# Shaping a nanobody to the helical face of RelE

The surface our nanobody covers is built mostly from helices and a short connecting loop. It offers two tyrosines and several aliphatic side chains, with charged residues scattered among them. It belongs to RelE, an mRNA-cleaving toxin from Pseudomonadota.

Target sequence: MTIYSLDIPEVVRDELYALDYSVAERFVKKLRKILHNPHVPKNKLRGLPNCYKIKLRDDGIRGVYQVHDQEITVLLIAVCKRDKSAVYETAKDRL

Starting nanobody: QVQLVESGGGLVQPGRSLRLSCAASGYTQKPIRGAWYRQAPGKQRELVASIIVNVIPNYADSVKGRFTISRDNGKNTVYLQMNSLKPEDTAVYYCNVGGSSYWGQGTQVTVSS

Predicted complex (target, then binder):
Amino acid sequence: MTIYSLDIPEVVRDELYALDYSVAERFVKKLRKILHNPHVPKNKLRGLPNCYKIKLRDDGIRGVYQVHDQEITVLLIAVCKRDKSAVYETAKDRL
Amino acid sequence: QVQLVESGGGLVQPGRSLRLSCAASGYTQKPIRGAWYRQAPGKQRELVASIIVNVIPNYADSVKGRFTISRDNGKNTVYLQMNSLKPEDTAVYYCNVGGSSYWGQGTQVTVSS
Repeated sequence: MTIYSLDIPEVVRDELYALDYSVAERFVKKLRKILHNPHVPKNKLRGLPNCYKIKLRDDGIRGVYQVHDQEITVLLIAVCKRDKSAVYETAKDRL
Repeated sequence: QVQLVESGGGLVQPGRSLRLSCAASGYTQKPIRGAWYRQAPGKQRELVASIIVNVIPNYADSVKGRFTISRDNGKNTVYLQMNSLKPEDTAVYYCNVGGSSYWGQGTQVTVSS
């Protein structure tokens, strides 16, 4: 029954704020569902510790989050439009 | 043109509640962020609460557990429910939607015996 807290660093908030409202709404609703069970094996990223992808396929949005189990916190690392190389390189730079 | 109209302020006794409303119009694109700021006389304007869409709120430590920010689905109306008001909450409250540099007149909240 534990729901993970969500931590959104300022640089990631700017990325969210650049999205259209309806796209941002769909993204954050999906993220909130993930907070109930953030370990999603099919979305786990190799090479980035405890990181997972989140995507809105129809909107072309990709994100990366990191799970901190000791703090029961999900840290949002990056959000960007569709270029998956860019979002993963951005996440590497921020970890 | 962008217009921000704050309402709901007033004079109340400590421990009472107020609900502030911010109606925003004139945006070309619906803003993702809604926020409430406050400014007491002689102090800098400070962030009180913000919300991403209608889903993810954030609060200043001084108001956590007492204030609740919310937003209508799909509308540019942002609310601040202020419970257990204290004299320290006395200020002019301003809303901001989308990071605009425009500030309206605000709505005065006075908490006094």

On RelE, the tyrosines are Y17 and Y21. The aliphatic residues include I8, L16, A24, V28 and L31, and the charged ones are R13, D20, E25, K29 and R32. Numbering is sequential along each chain and follows no antibody scheme.

Each design mutates the best nanobody so far, called the incumbent, within its binding loops, CDR1, CDR2 and CDR3. All structures and binding effects here are computed, not measured.

## 1. What do I52L and G99T do together?

Prediction: The pair is predicted to strengthen binding relative to the starting nanobody.

The starting design has no reliable binding pose, so there are no old contacts to compare. In the new model, L52 in CDR2 rests against RelE's L16 and V28, a natural match of aliphatic side chains. T99 in CDR3 meets RelE's Y17, supplying a side chain where glycine has none. Either mutation could be responsible, and both carry forward in the new incumbent.

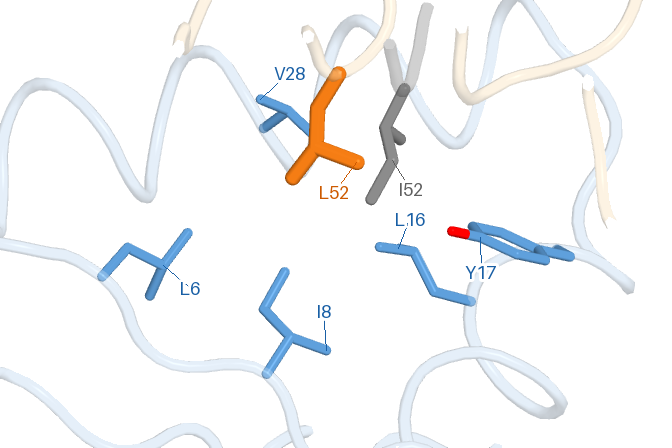
I52L beside RelE's I8, L16 and V28, with the old side chain in gray, the new one in orange and target residues in blue. Each close-up shows one of several predicted models, with close polar atoms joined by dashes; the text counts only contacts that most of the models share.

## 2. How does R33N affect binding?

Prediction: This mutation is predicted to weaken binding sharply.

In the incumbent, R33 in CDR1 lies against RelE's Y17. With asparagine there, the nanobody no longer settles into a dependable pose. Arginine's long chain and flat guanidinium group can both cover an aromatic ring, and the much shorter asparagine probably cannot do the same. R33 stays.

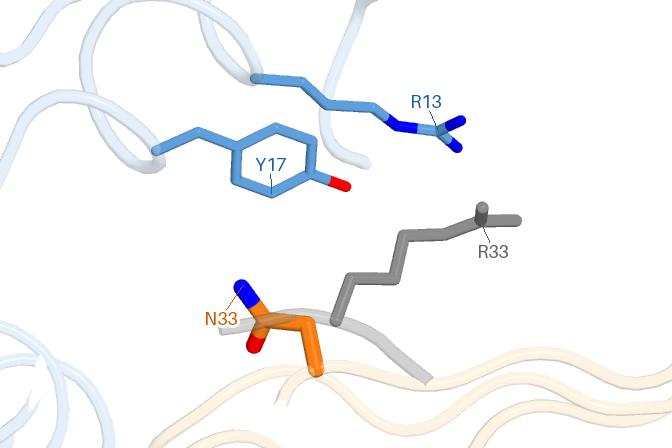
R33N laid onto the incumbent's pose, near RelE's R13 and Y17.

## 3. What happens with I32M and V53L?

Prediction: Together, they are predicted to weaken binding.

The nanobody's I32, in CDR1, nestles among RelE's Y17, Y21 and A24, while V53 in CDR2 meets RelE's Y21, E25 and V28. The double mutant cannot be placed with confidence. Both swaps stay hydrophobic but lengthen the side chain and remove the branch next to the backbone, so shape may be the issue. This design cannot separate their effects, and neither is kept.

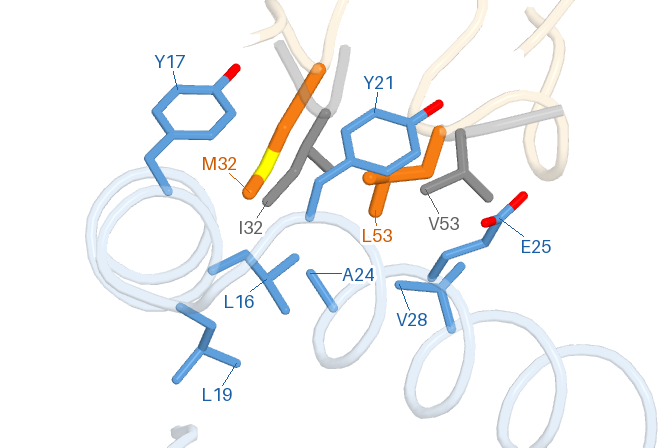
I32M and V53L with RelE's Y17, Y21, A24, E25 and V28.

## 4. What does I32R do?

Prediction: Binding is predicted to weaken greatly.

Isoleucine gives RelE's Y17, Y21 and A24 a compact, nonpolar partner. Arginine puts a long, charged chain in that spot, and no trustworthy pose emerges. Its length and the cost of shielding its charge from water are both plausible causes. The incumbent keeps I32.

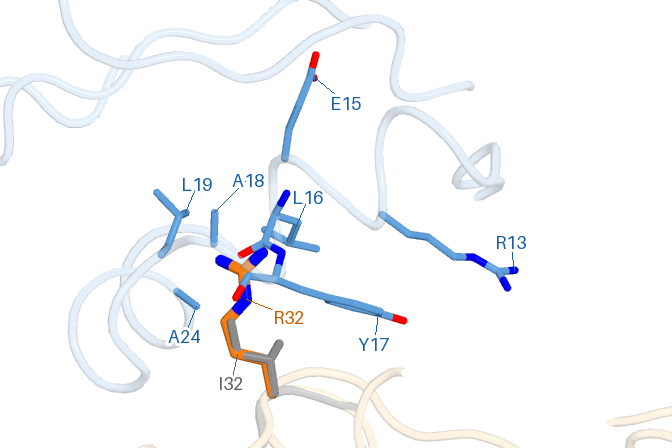
I32R overlaid on the incumbent's pose, with RelE's R13, L16, Y17 and A24.

## 5. How does T99V compare?

Prediction: Binding is predicted to stay about the same.

Valine resembles threonine in shape, with a methyl group in place of the hydroxyl. The nanobody's T99 touches RelE's Y17, whereas V99 makes no consistent contact with the target. That suggests neither the hydroxyl nor this contact contributes much in the current design. With nothing gained, T99 remains.

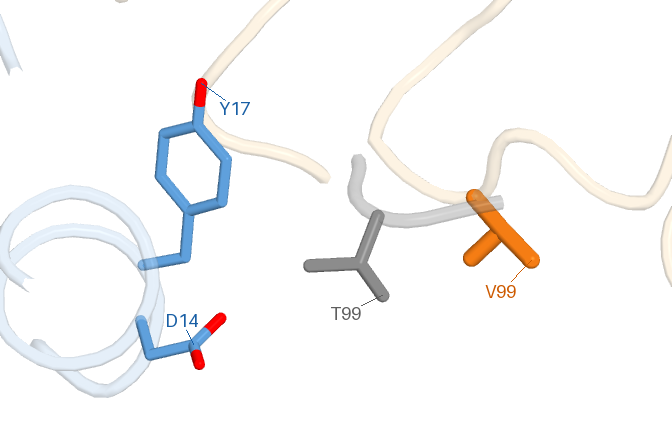
T99V near RelE's D14 and Y17.

## 6. What comes of L52A with T99N?

Prediction: The combination is predicted to weaken binding severely.

The incumbent's L52 reaches RelE's L16 and V28, and its T99 meets RelE's Y17. After the swaps, the pose becomes uncertain. Alanine is probably too short to replace leucine's hydrophobic contacts, but asparagine also changes the shape and polarity at position 99, so the loss cannot be assigned to either alone. Both mutations are dropped.

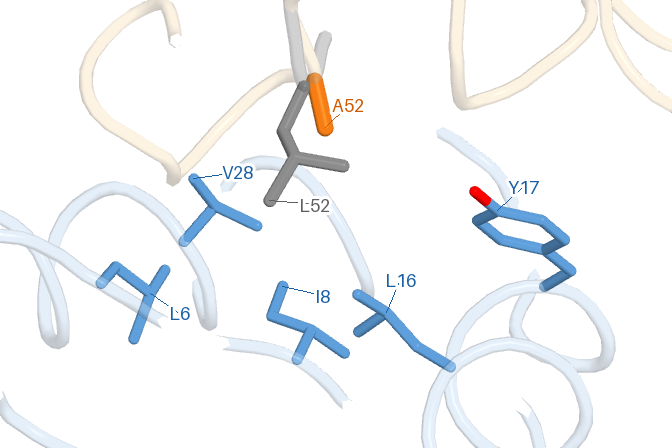
L52A laid onto the incumbent's pose, near RelE's I8, L16 and V28.

## 7. What is the effect of N54D?

Prediction: The swap is predicted to leave binding essentially unchanged.

N54 in CDR2 only grazes RelE's Y21 and E25. Aspartate places a negative charge near that same E25, which would ordinarily be unfavorable. Perhaps the position is exposed enough for water to soften the repulsion. The incumbent retains N54.

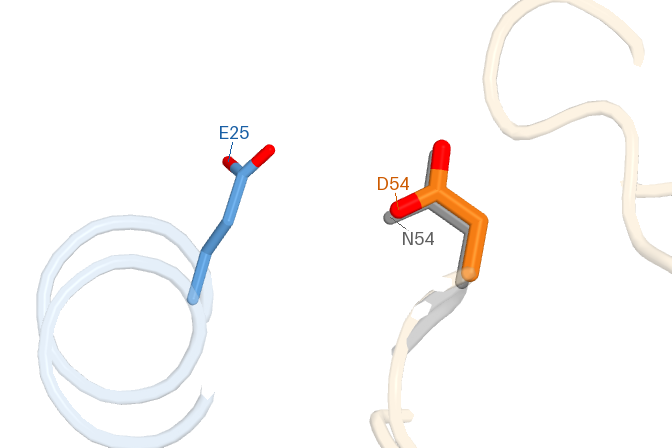
N54D next to RelE's E25.

## 8. How does L52W fare?

Prediction: Tryptophan is predicted to weaken binding substantially.

Leucine sits against RelE's L16 and V28, but with the broad, rigid indole ring in its place, the model finds no convincing pose. Alanine here is also part of a design with much weaker predicted binding, so one reading is that this patch suits a medium-sized aliphatic residue. L52 stays.

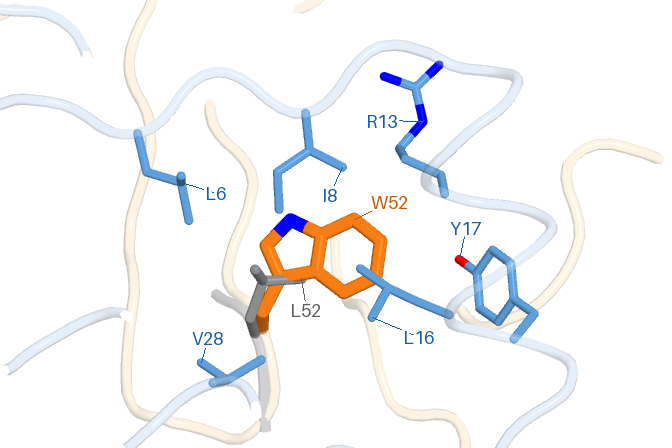
L52W among RelE's L6, I8, L16 and V28.

## 9. What does K30I change?

Prediction: It is predicted to weaken binding by a wide margin.

K30 in CDR1 leans on RelE's Y21, and the isoleucine variant has no well-defined pose. Lysine can lay its flexible carbon chain along a ring while keeping its charged tip in water. The shorter, branched isoleucine may be unable to copy that arrangement, despite being more hydrophobic. K30 is retained.

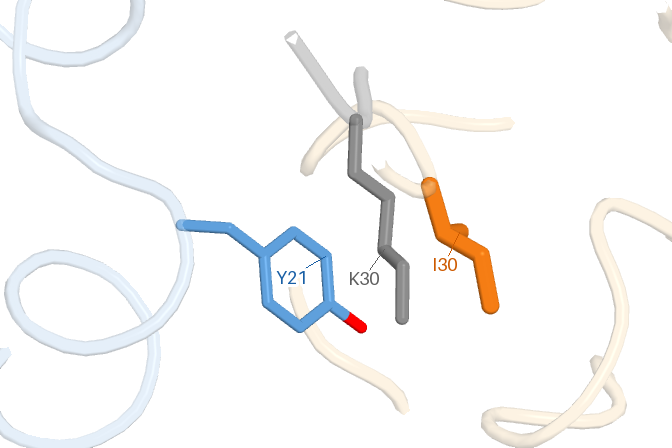
K30I overlaid on the incumbent's pose, beside RelE's Y21.

## 10. What about V55W with G98I?

Prediction: These mutations are predicted to weaken binding markedly.

V55 in CDR2 contacts RelE's V28, K29 and R32, while G98 in CDR3 just brushes RelE's Y17. With both enlarged, the nanobody loses its reliable placement. Crowding at either site could explain that, as could the loss of glycine's backbone freedom. The incumbent is unchanged.

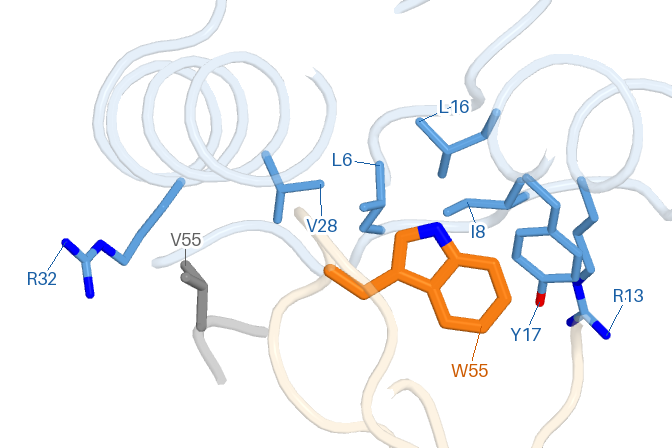
V55W laid onto the incumbent's pose, with RelE's I8, L16, V28 and R32.

## 11. What follows from Q29K?

Prediction: This mutation is predicted to strengthen binding.

The nanobody's Q29, in CDR1, makes only glancing contact with RelE's D20. Lysine instead hydrogen-bonds to the backbone of RelE's Y17, A18 and L19, where a helix gives way to a loop. Carbonyl oxygens at the end of a helix lack their usual partners, so they likely welcome a positively charged donor. Q29K joins I52L and G99T in the incumbent.

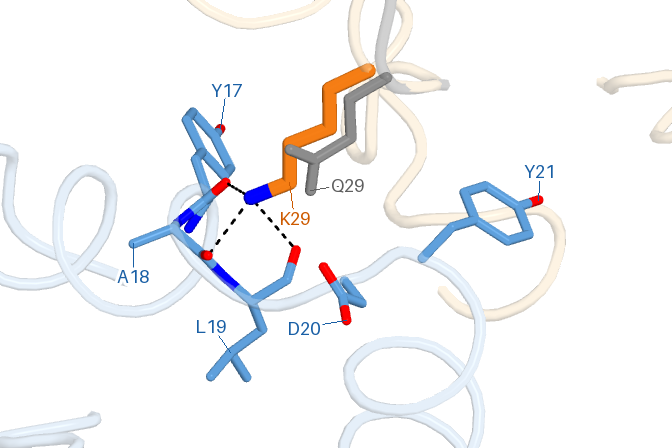
Q29K beside RelE's Y17, A18, L19 and D20.

## 12. How does I32F perform?

Prediction: Phenylalanine is predicted to weaken binding sharply.

Isoleucine's contacts with RelE's Y17, Y21 and A24 give way to an unresolved pose. An aromatic ring can pair well with tyrosines, but it needs room and a suitable angle. Like methionine and arginine, phenylalanine reaches farther than isoleucine and lacks its branch near the backbone, which again points to shape. I32 stays.

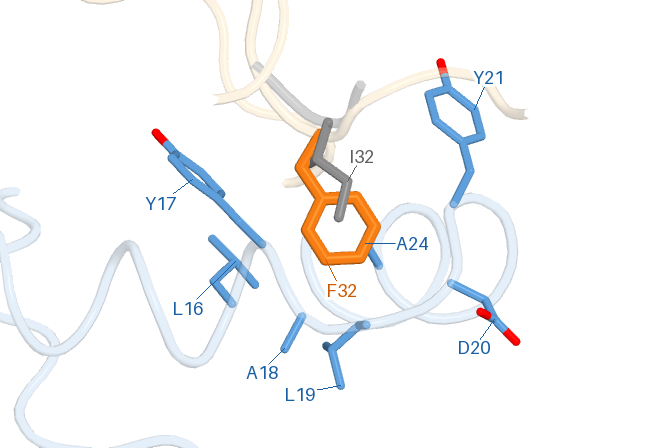
I32F overlaid on the incumbent's pose, among RelE's Y17, Y21 and A24.

## 13. What happens with G98N?

Prediction: Binding is predicted to strengthen greatly.

Where glycine only skims RelE's Y17, asparagine settles against it. The neighboring nanobody residue, T99, also gains a hydrogen bond to that tyrosine, while the nanobody's L52 loses contact with RelE's L16.

A modest polar side chain suits tyrosine, which offers both a ring and a hydroxyl. Replacing glycine may also steady CDR3 and help position T99. G98N carries forward into the new incumbent.

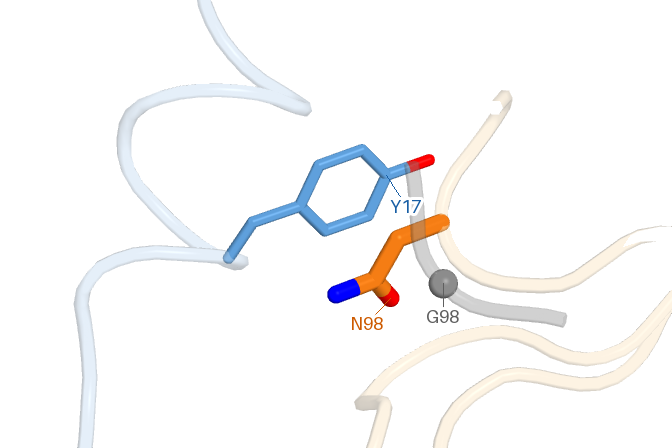
G98N next to RelE's Y17.

## 14. What does R33N do in this incumbent?

Prediction: Once again, it is predicted to weaken binding severely.

The nanobody's R33 still lies against RelE's Y17, and it is now also close to the positive charge of RelE's R13. Asparagine would remove that repulsion, yet the variant has no dependable pose. Arginine's contact with the tyrosine seems to be worth more than the nearby charge costs, and R33 remains.

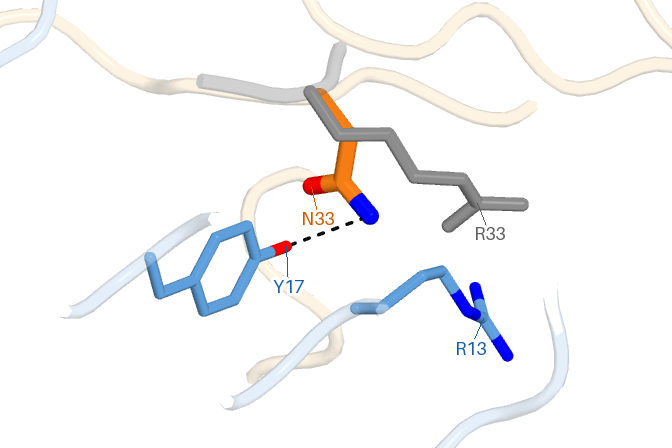
R33N with RelE's R13 and Y17.

## 15. How does I32M behave alone?

Prediction: On its own, I32M is predicted to weaken binding substantially.

Methionine keeps isoleucine's contacts with RelE's Y17, Y21 and A24 and extends to L16. Elsewhere, the nanobody's L52 trades RelE's I8 for L16, and its R33 loses both the contact with RelE's Y17 and the proximity to R13.

The longer side chain may shift the interface enough to pull R33 off the tyrosine. A residue can touch more of the target while the overall fit suffers. The incumbent keeps I32.

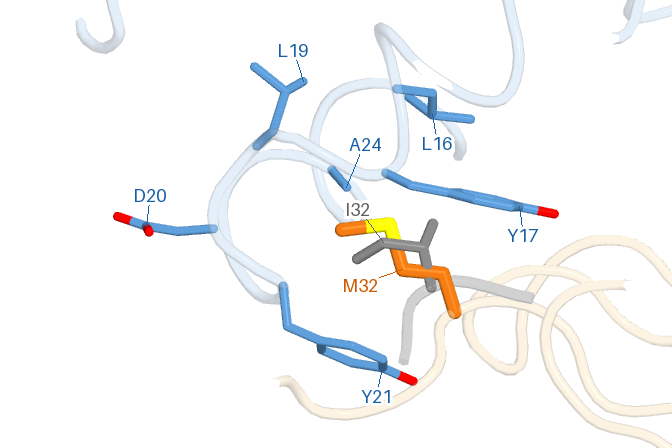
I32M among RelE's L16, Y17, Y21 and A24.

## 16. What is the effect of P57A?

Prediction: Alanine here is predicted to weaken binding.

Neither residue at this CDR2 position makes lasting contact with RelE, but other contacts change. The nanobody's K29 gains packing and a backbone hydrogen bond with RelE's Y17, and I32 exchanges RelE's A24 for L16. Meanwhile, the nanobody's R33 lets go of RelE's Y17, and V53 loses RelE's A24.

Proline restricts the backbone, so it may help indirectly by holding CDR2 in shape. P57 stays.

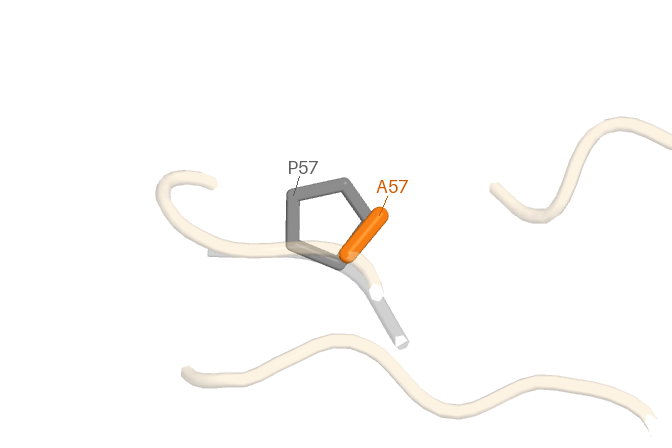
P57A, with no RelE residue close enough to be drawn.

## The resulting nanobody

The best design overall is design 13, which carries Q29K, I52L, G98N and G99T. It is predicted to bind far more strongly than the starting nanobody, and its interface is modelled with confidence.

Final sequence: QVQLVESGGGLVQPGRSLRLSCAASGYTKKPIRGAWYRQAPGKQRELVASILVNVIPNYADSVKGRFTISRDNGKNTVYLQMNSLKPEDTAVYYCNVNTSSYWGQGTQVTVSS

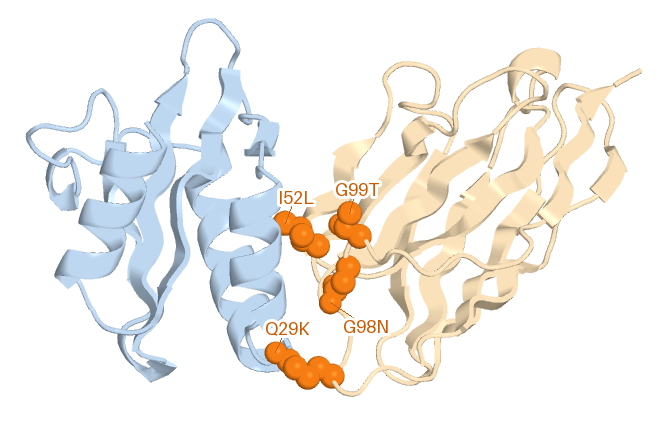
The final complex, with RelE in pale blue, the nanobody in pale orange and the side chains changed by Q29K, I52L, G98N and G99T as orange spheres.

## What RelE wants from a binder

The predictions favor surrounding RelE's Y17 with the nanobody's I32, R33, N98 and T99. That means a compact, branched hydrophobe at position 32, a long arginine at 33, and small polar side chains at 98 and 99. Two nanobody lysines extend this area, with K29 hydrogen-bonding to the target backbone at the helix end and K30 lying against RelE's Y21.

In CDR2, the favored design gathers the modest aliphatic side chains L52, V53, V55 and I56 around RelE's V28. Of these, only position 52 is mutated on its own, and I56, which also meets RelE's L31 and R32, is untested. Proline is preferred at nanobody position 57, while 54 accepts either asparagine or aspartate.

The predictions argue against longer or bulkier residues at nanobody position 32, tryptophan at 52, isoleucine at 30 and asparagine at 33. They favor preserving the close fits and giving loosely engaged positions, such as 29 and 98, polar side chains that can reach RelE's Y17 and the backbone beside it.